# Shaping a nanobody against a glutaredoxin domain

The starting design is a 125-residue nanobody with no well-defined position on its target, a glutaredoxin domain-containing protein from an Actinomycetota bacterium. All structures and binding outcomes here are computer predictions, not measurements.

Target sequence: MSDVTVYSTRLCPYCFQARRLLRRHGVEWEEHRLSRRSRERLAELSQGGRTFPQVLIDGRSVGGFAELRGLDRDGTLRQMLGRA

Starting nanobody: QVQLVESGGGSVQAGGSLRLSCVASGDTFSINEFGWFRQAPGKEREGVAALDTSDGNAYYADSVKGRFTVSLDNAKNTVYLQMNSLKPEDTALYYCAASTGDDDEVSDNDEGIYWGQGTQVTVSA

Backbone model:
Amino acid sequence: MSDVTVYSTRLCPYCFQARRLLRRHGVEWEEHRLSRRSRERLAELSQGGRTFPQVLIDGRSVGGFAELRGLDRDGTLRQMLGRA
Amino acid sequence: QVQLVESGGGSVQAGGSLRLSCVASGDTFSINEFGWFRQAPGKEREGVAALDTSDGNAYYADSVKGRFTVSLDNAKNTVYLQMNSLKPEDTALYYCAASTGDDDEVSDNDEGIYWGQGTQVTVSA
């Protein structure tokens, strides 16, 4: 089972979309909510991410919602999640 | 400690515009983010727009980007949602939200989040 981590913020529209996408795949994830003011901390935790949300799979950043959605649409995300 | 009151909802024809208002009262100095959410019948609540009070940056869902604008009048503690080029699928109960949460990494799921009562927006074809 792949380890999925999401860095989110409380009122972020794209964070709701990311959660819905991950839920559709039936995966569980660990979610950490940060203030939008914590941009340096976000970058450290997400290997350079500067926007919310940031998604990590098995410790490696896949980026934000746009990147996650792209991986979903081309089938790569399903492969990444199936490794566990 | 924070109260939010929405207004400005109503019925319009497709292509029309509405401006929602949300007045914040109480511990308004602690508010670090405002948000607009909506919920259509039979659907989950979804985020529409958010505004960071520290730098003024606004964030939008893809479905409304370019049509909706969130803004803040600090003097009146009022956040606005200007909705242009409205579509029937924008029909929903719209909620104002405010966050006073800490910068702490520990998850305080609903702690420090305040919601208004909602204002109905109906867009007819």

Residues are numbered sequentially along each chain, not by an antibody scheme. Each variant is built on the running best and compared with it, and every replacement is in the binder.

## N32K

N32K leaves predicted binding about the same. The CDR1 asparagine had no settled position against the target, and the lysine finds no lasting contact. The starting design stays.

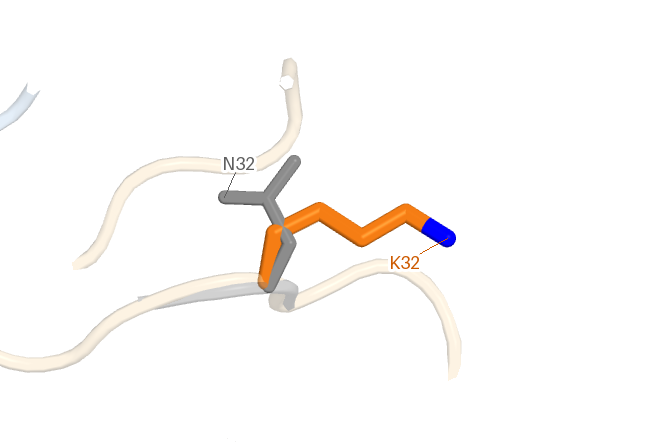
N32K, with the old binder overlaid on the new pose and no target residue in range; close-ups show old side chains in gray, new ones in orange and target residues in blue. Each close-up shows one of several predicted models, with close polar atoms joined by dashes; the text counts only contacts that most of the models share.

## N32Q

With N32Q, the ranking again holds level. Glutamine extends the amide's reach but finds no steady partner either, and is dropped.

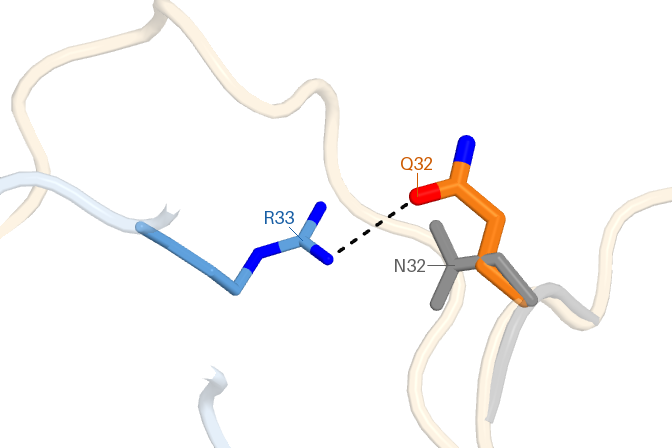
N32Q near target R33, with the old binder overlaid on the new pose.

## S54Y

S54Y ranks alongside the starting design, which is kept. With either serine or a large aromatic ring at this CDR2 position, the pose remains uncertain.

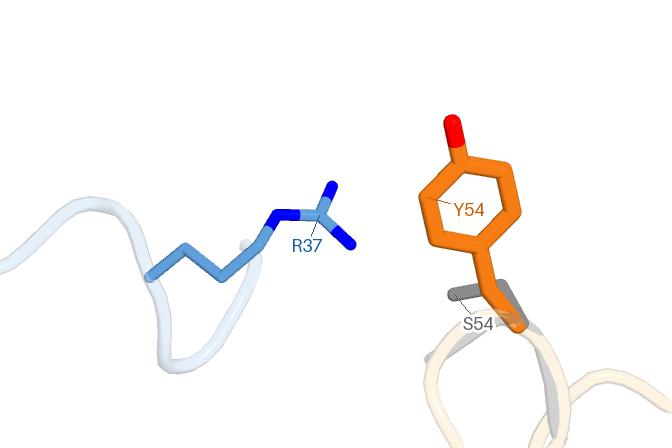
S54Y near target R37, with the old binder overlaid on the new pose.

## A50S

A50S is predicted to strengthen binding and becomes the running best. Where the alanine had no reliable placement, this CDR2 serine rests against target L11. A small side chain may let the leucine sit close, though the contact does not explain why a hydroxyl helps.

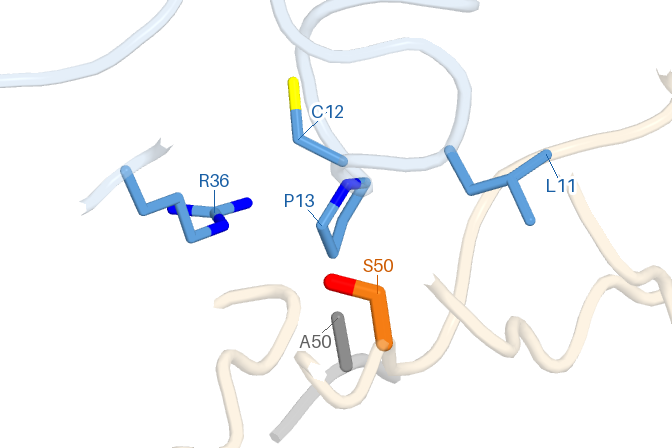
A50S with target L11, C12, P13 and R36.

## T100Y+D104Y+G112M

T100Y+D104Y+G112M ranks lower and is discarded. In CDR3, T100 brushed target R10 and R33, D104 brushed R33, and G112 brushed R10. With the replacements, the pose becomes uncertain again. Added bulk or the loss of an acid near arginines could be responsible, but no single replacement can be blamed.

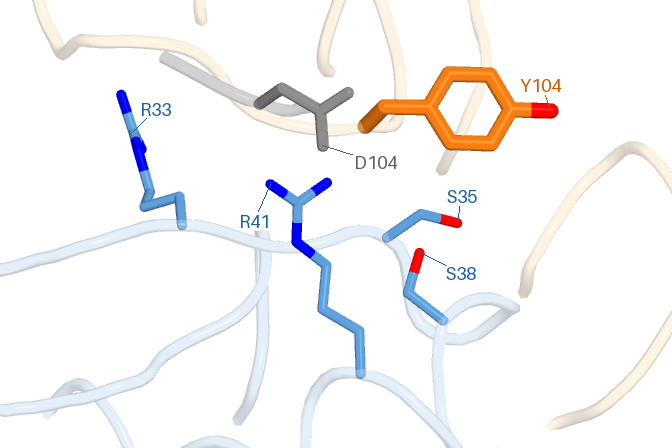
D104Y with target R33, S35, S38 and R41.

## V106I

V106I makes little difference to predicted binding and is not kept. The CDR3 valine lay against target H32, whereas isoleucine only grazes E31 and H32. A backbone hydrogen bond to target R33 appears at binder S107 as another disappears at D102, plausibly an even trade.

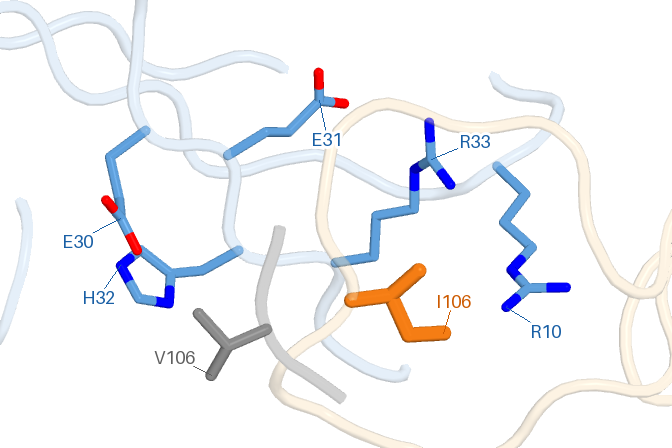
V106I with target R10, E30, E31, H32 and R33.

## S99D+G101S+D104E

S99D+G101S+D104E ranks higher and is carried forward. D99 lies against target R10 and L11, as the serine did. Position 101 moves its light touch from target R33 to S35. D104 only skimmed target R33, but the longer E104 forms a salt bridge with R41.

The pose also shifts. Binder E33 and E44 gain salt bridges to target R36 and R23, respectively, while binder E33 loses a hydrogen bond to target L11, I113 leaves that leucine, and D102 loses its bond to target R33. Better pairing of acids with arginines probably helps, although the three replacements share the credit.

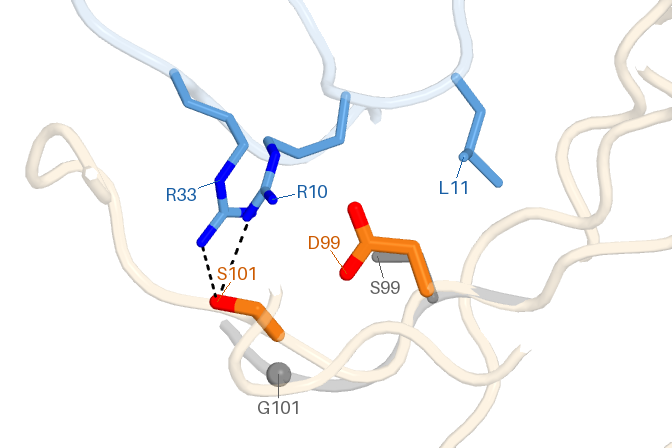
S99D and G101S with target R10, L11 and R33, the old binder overlaid on the new pose.

## V106I

On this background, V106I is predicted to strengthen binding and joins the running best. The valine contacted target H32, but isoleucine nestles against R10, R33, L34 and S35, and its backbone hydrogen-bonds to that of R33. Binder Y59, D62 and I113 also gain packing on target P13, Q17 and L11, respectively. The shifted pose seems to give the extra carbon somewhere to fit, so a replacement's value can depend on its surroundings.

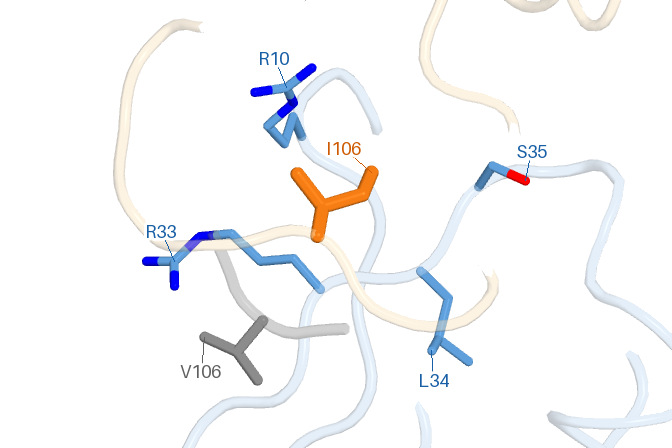
V106I with target R10, R33, L34 and S35, the old binder overlaid on the new pose.

## E111A

E111A moves the design up the ranking and is retained. Both residues hydrogen-bond to target R10 through their backbone, so that bond needs no glutamate. Elsewhere, binder E104 gains a backbone hydrogen bond to target S38, and N109 settles against target R33. Lost are the bond from binder E33 to target T9, the salt bridge from D108 to target R33, and the packing of I113 on target L11. Trimming the side chain may let CDR3 settle better, but these exchanges give no clear cause.

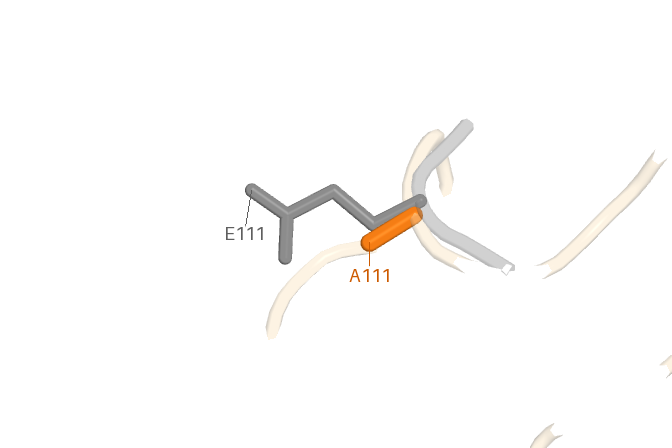
E111A, with no target residue close enough to draw.

## S54G

Predicted binding hardly changes with S54G, and serine stays. It lies against target R37, which glycine scarcely reaches, so this contact appears to contribute little here.

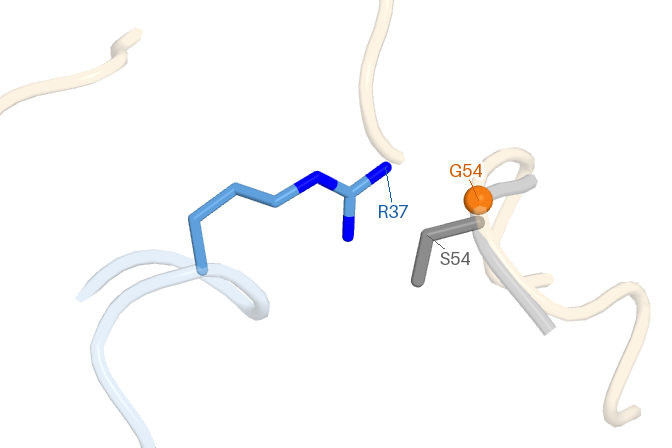
S54G beside target R37.

## S54A+Y59K+S101H

S54A+Y59K+S101H is predicted to weaken binding sharply and is set aside. A54 loses the serine's contact with target R37. Y59 lay against target P13 and R36, while K59 keeps only P13. H101, like serine, just brushes target R10 and S35. Hydrogen bonds from binder D62 to target Q17 and from the D103 backbone to target S38 also disappear.

Since glycine was tolerated at 54, exchanging a ring beside an arginine for a positive charge at 59 is a plausible cause, though it is not tested alone.

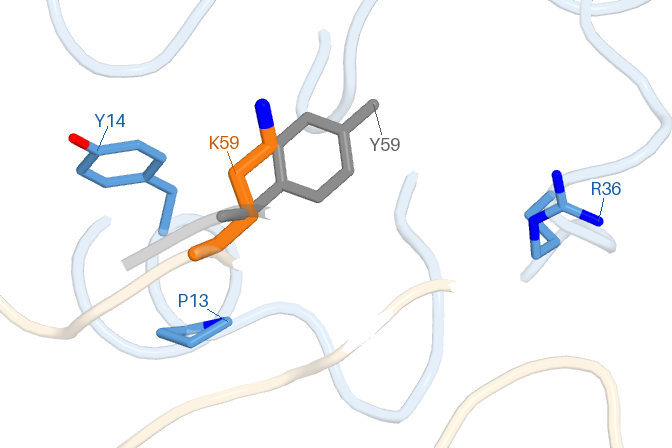
Y59K with target P13, Y14 and R36.

## G112E

G112E ranks far lower, so glycine remains. Either residue only grazes target R10, but the pose shifts. Binder E33 gains hydrogen bonds to target T9, R10 and L11 while losing its packing on R36. Binder N32 leaves target R37, and E44 loses its salt bridge to target R23. Glycine's small size or backbone freedom may be what lets CDR3 sit as it does.

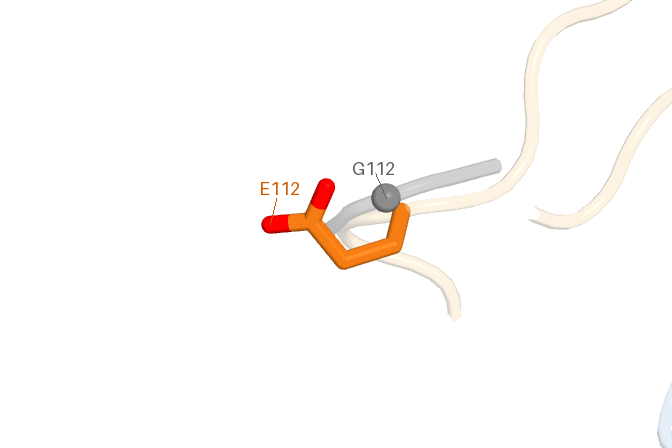
G112E, with the old binder overlaid on the new pose and no target residue in range.

## E105Y

E105Y is predicted to weaken binding and is not adopted. The glutamate lies against target H32 and L34 and hydrogen-bonds to H32. Tyrosine keeps the packing without that bond, and binder T53 loses its hydrogen bond to target R37. The rigid ring may subtly disturb the fit.

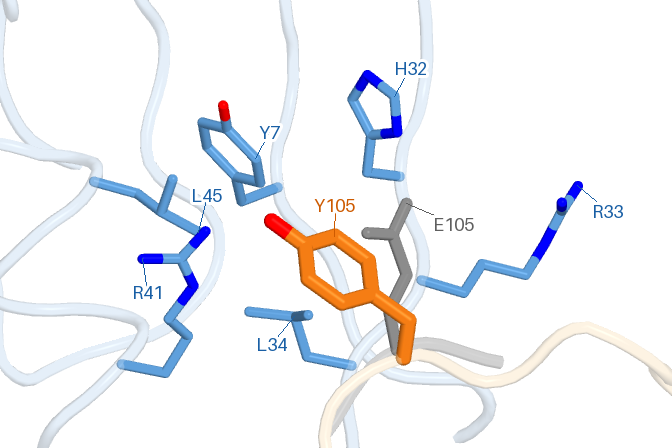
E105Y with target Y7, H32, R33, L34, R41 and L45.

## E105L

E105L ranks about level with the running best, which stands. Leucine touches only target L34, giving up both the packing and the hydrogen bond at H32. That bond therefore looks dispensable, and tyrosine's lower rank more likely reflects its size or shape.

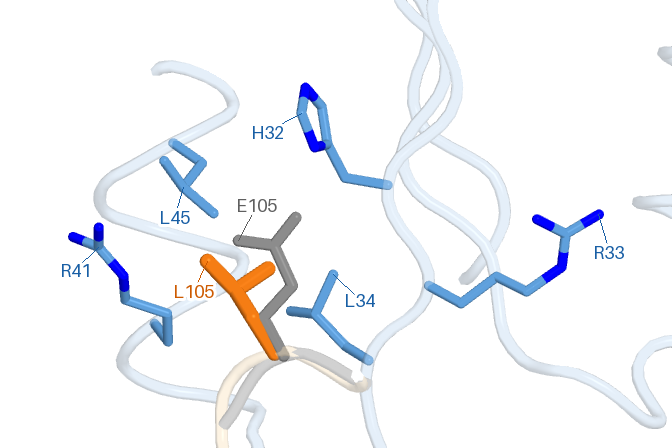
E105L with target H32, R33, L34, R41 and L45.

## G112Y

With G112Y, predicted binding weakens greatly, and the variant is dropped. Tyrosine loses even glycine's faint contact with target R10. Binder S50 gains hydrogen bonds to target L11 and R36, and Y60 gains one to target Y14, but T53 loses its bond to target R37 and D62 its bonds to target Q17. Acidic and aromatic residues both fare badly here, which supports a structural role for glycine.

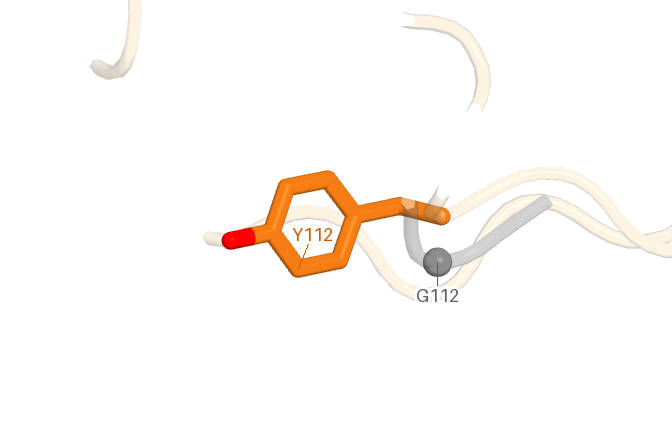
G112Y, with no target residue near enough to show.

## D103T+E104D

D103T+E104D ranks lower and is left behind. Before and after, both positions hydrogen-bond through their backbones to target S38, and 104 lies against target R41. These unchanged contacts do not explain the drop. Removing one negative charge and shortening another's reach may suit this basic surface less well.

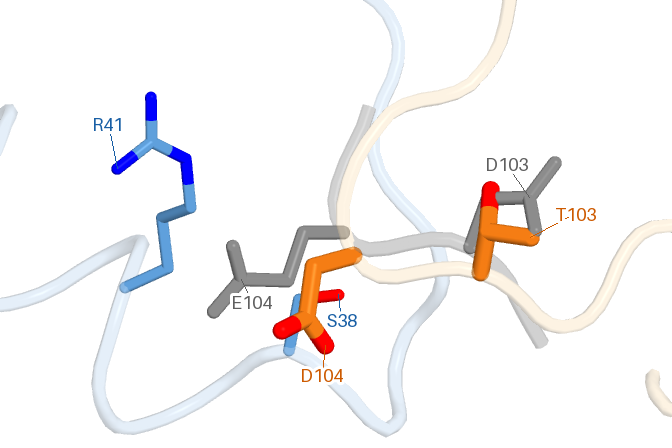
D103T and E104D with target S38 and R41.

## N32K+S54T

N32K+S54T is predicted to strengthen binding and becomes the running best. K32 keeps the asparagine's packing on target R37 but not its hydrogen bond, and T54 rests on R37 as serine did. Target R37 gains a salt bridge with binder D102 and a hydrogen bond with the S101 backbone, while losing its bond to T53. Binder E104 gains a backbone-to-backbone bond with target S35, whereas A97 leaves target L11 and D103 loses its bond to target S38.

The gain may come from reorganizing the contacts around target R37. N32K was neutral alone, but before the binder had a settled pose, so neither replacement can take sole credit.

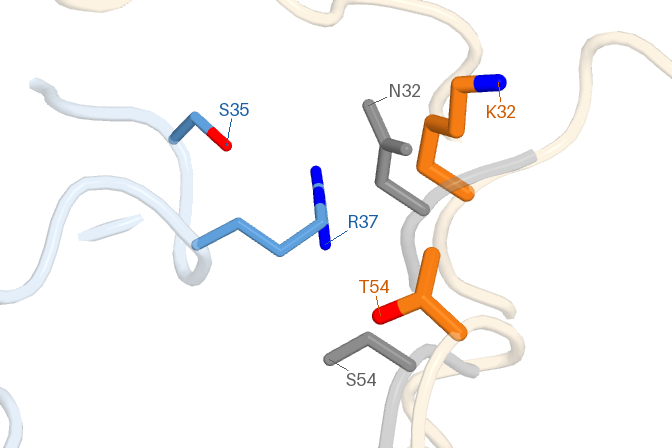
N32K and S54T with target S35 and R37.

## The resulting design

The overall best carries N32K+A50S+S54T+S99D+G101S+D104E+V106I+E111A. It ranks far above the start, and its interface is confidently predicted.

Final nanobody: QVQLVESGGGSVQAGGSLRLSCVASGDTFSIKEFGWFRQAPGKEREGVASLDTTDGNAYYADSVKGRFTVSLDNAKNTVYLQMNSLKPEDTALYYCAADTSDDEEISDNDAGIYWGQGTQVTVSA

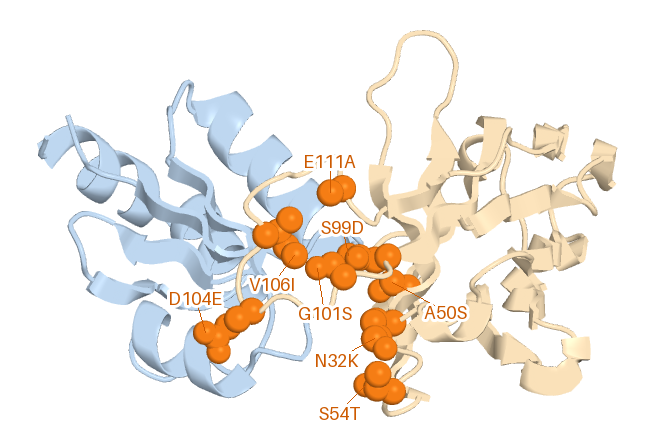
The whole final complex, with the target in pale blue, the binder in pale orange and side chains that differ from the start as orange spheres.

## What this target wants

The predictions favor well-placed acids against the target's arginines. Binder E33 pairs with R36, E44 with R23, D52 and D102 with R37, D55 with R39, D62 with R69, and D99 with R10. Most of these acids were present from the start and not varied, so their individual worth is untested.

Packing complements the charges. Target L11 is surrounded by binder E33, F37, S50 and D99, with serine preferred to alanine at 50. Binder Y59 covers target P13 and R36, while K32 and T54 rest on target R37. In CDR3, the modelled pose favors isoleucine at 106 against target R10, R33 and L34, the acidic pair D103 and E104 near target S38 and R41, and alanine at 111, where the backbone does the bonding.

The predictions argue against replacing G112, putting tyrosine at 105 (where glutamate or leucine serves) and enlarging several CDR3 residues at once. Less certainly, they also discourage trading Y59 for a positive charge.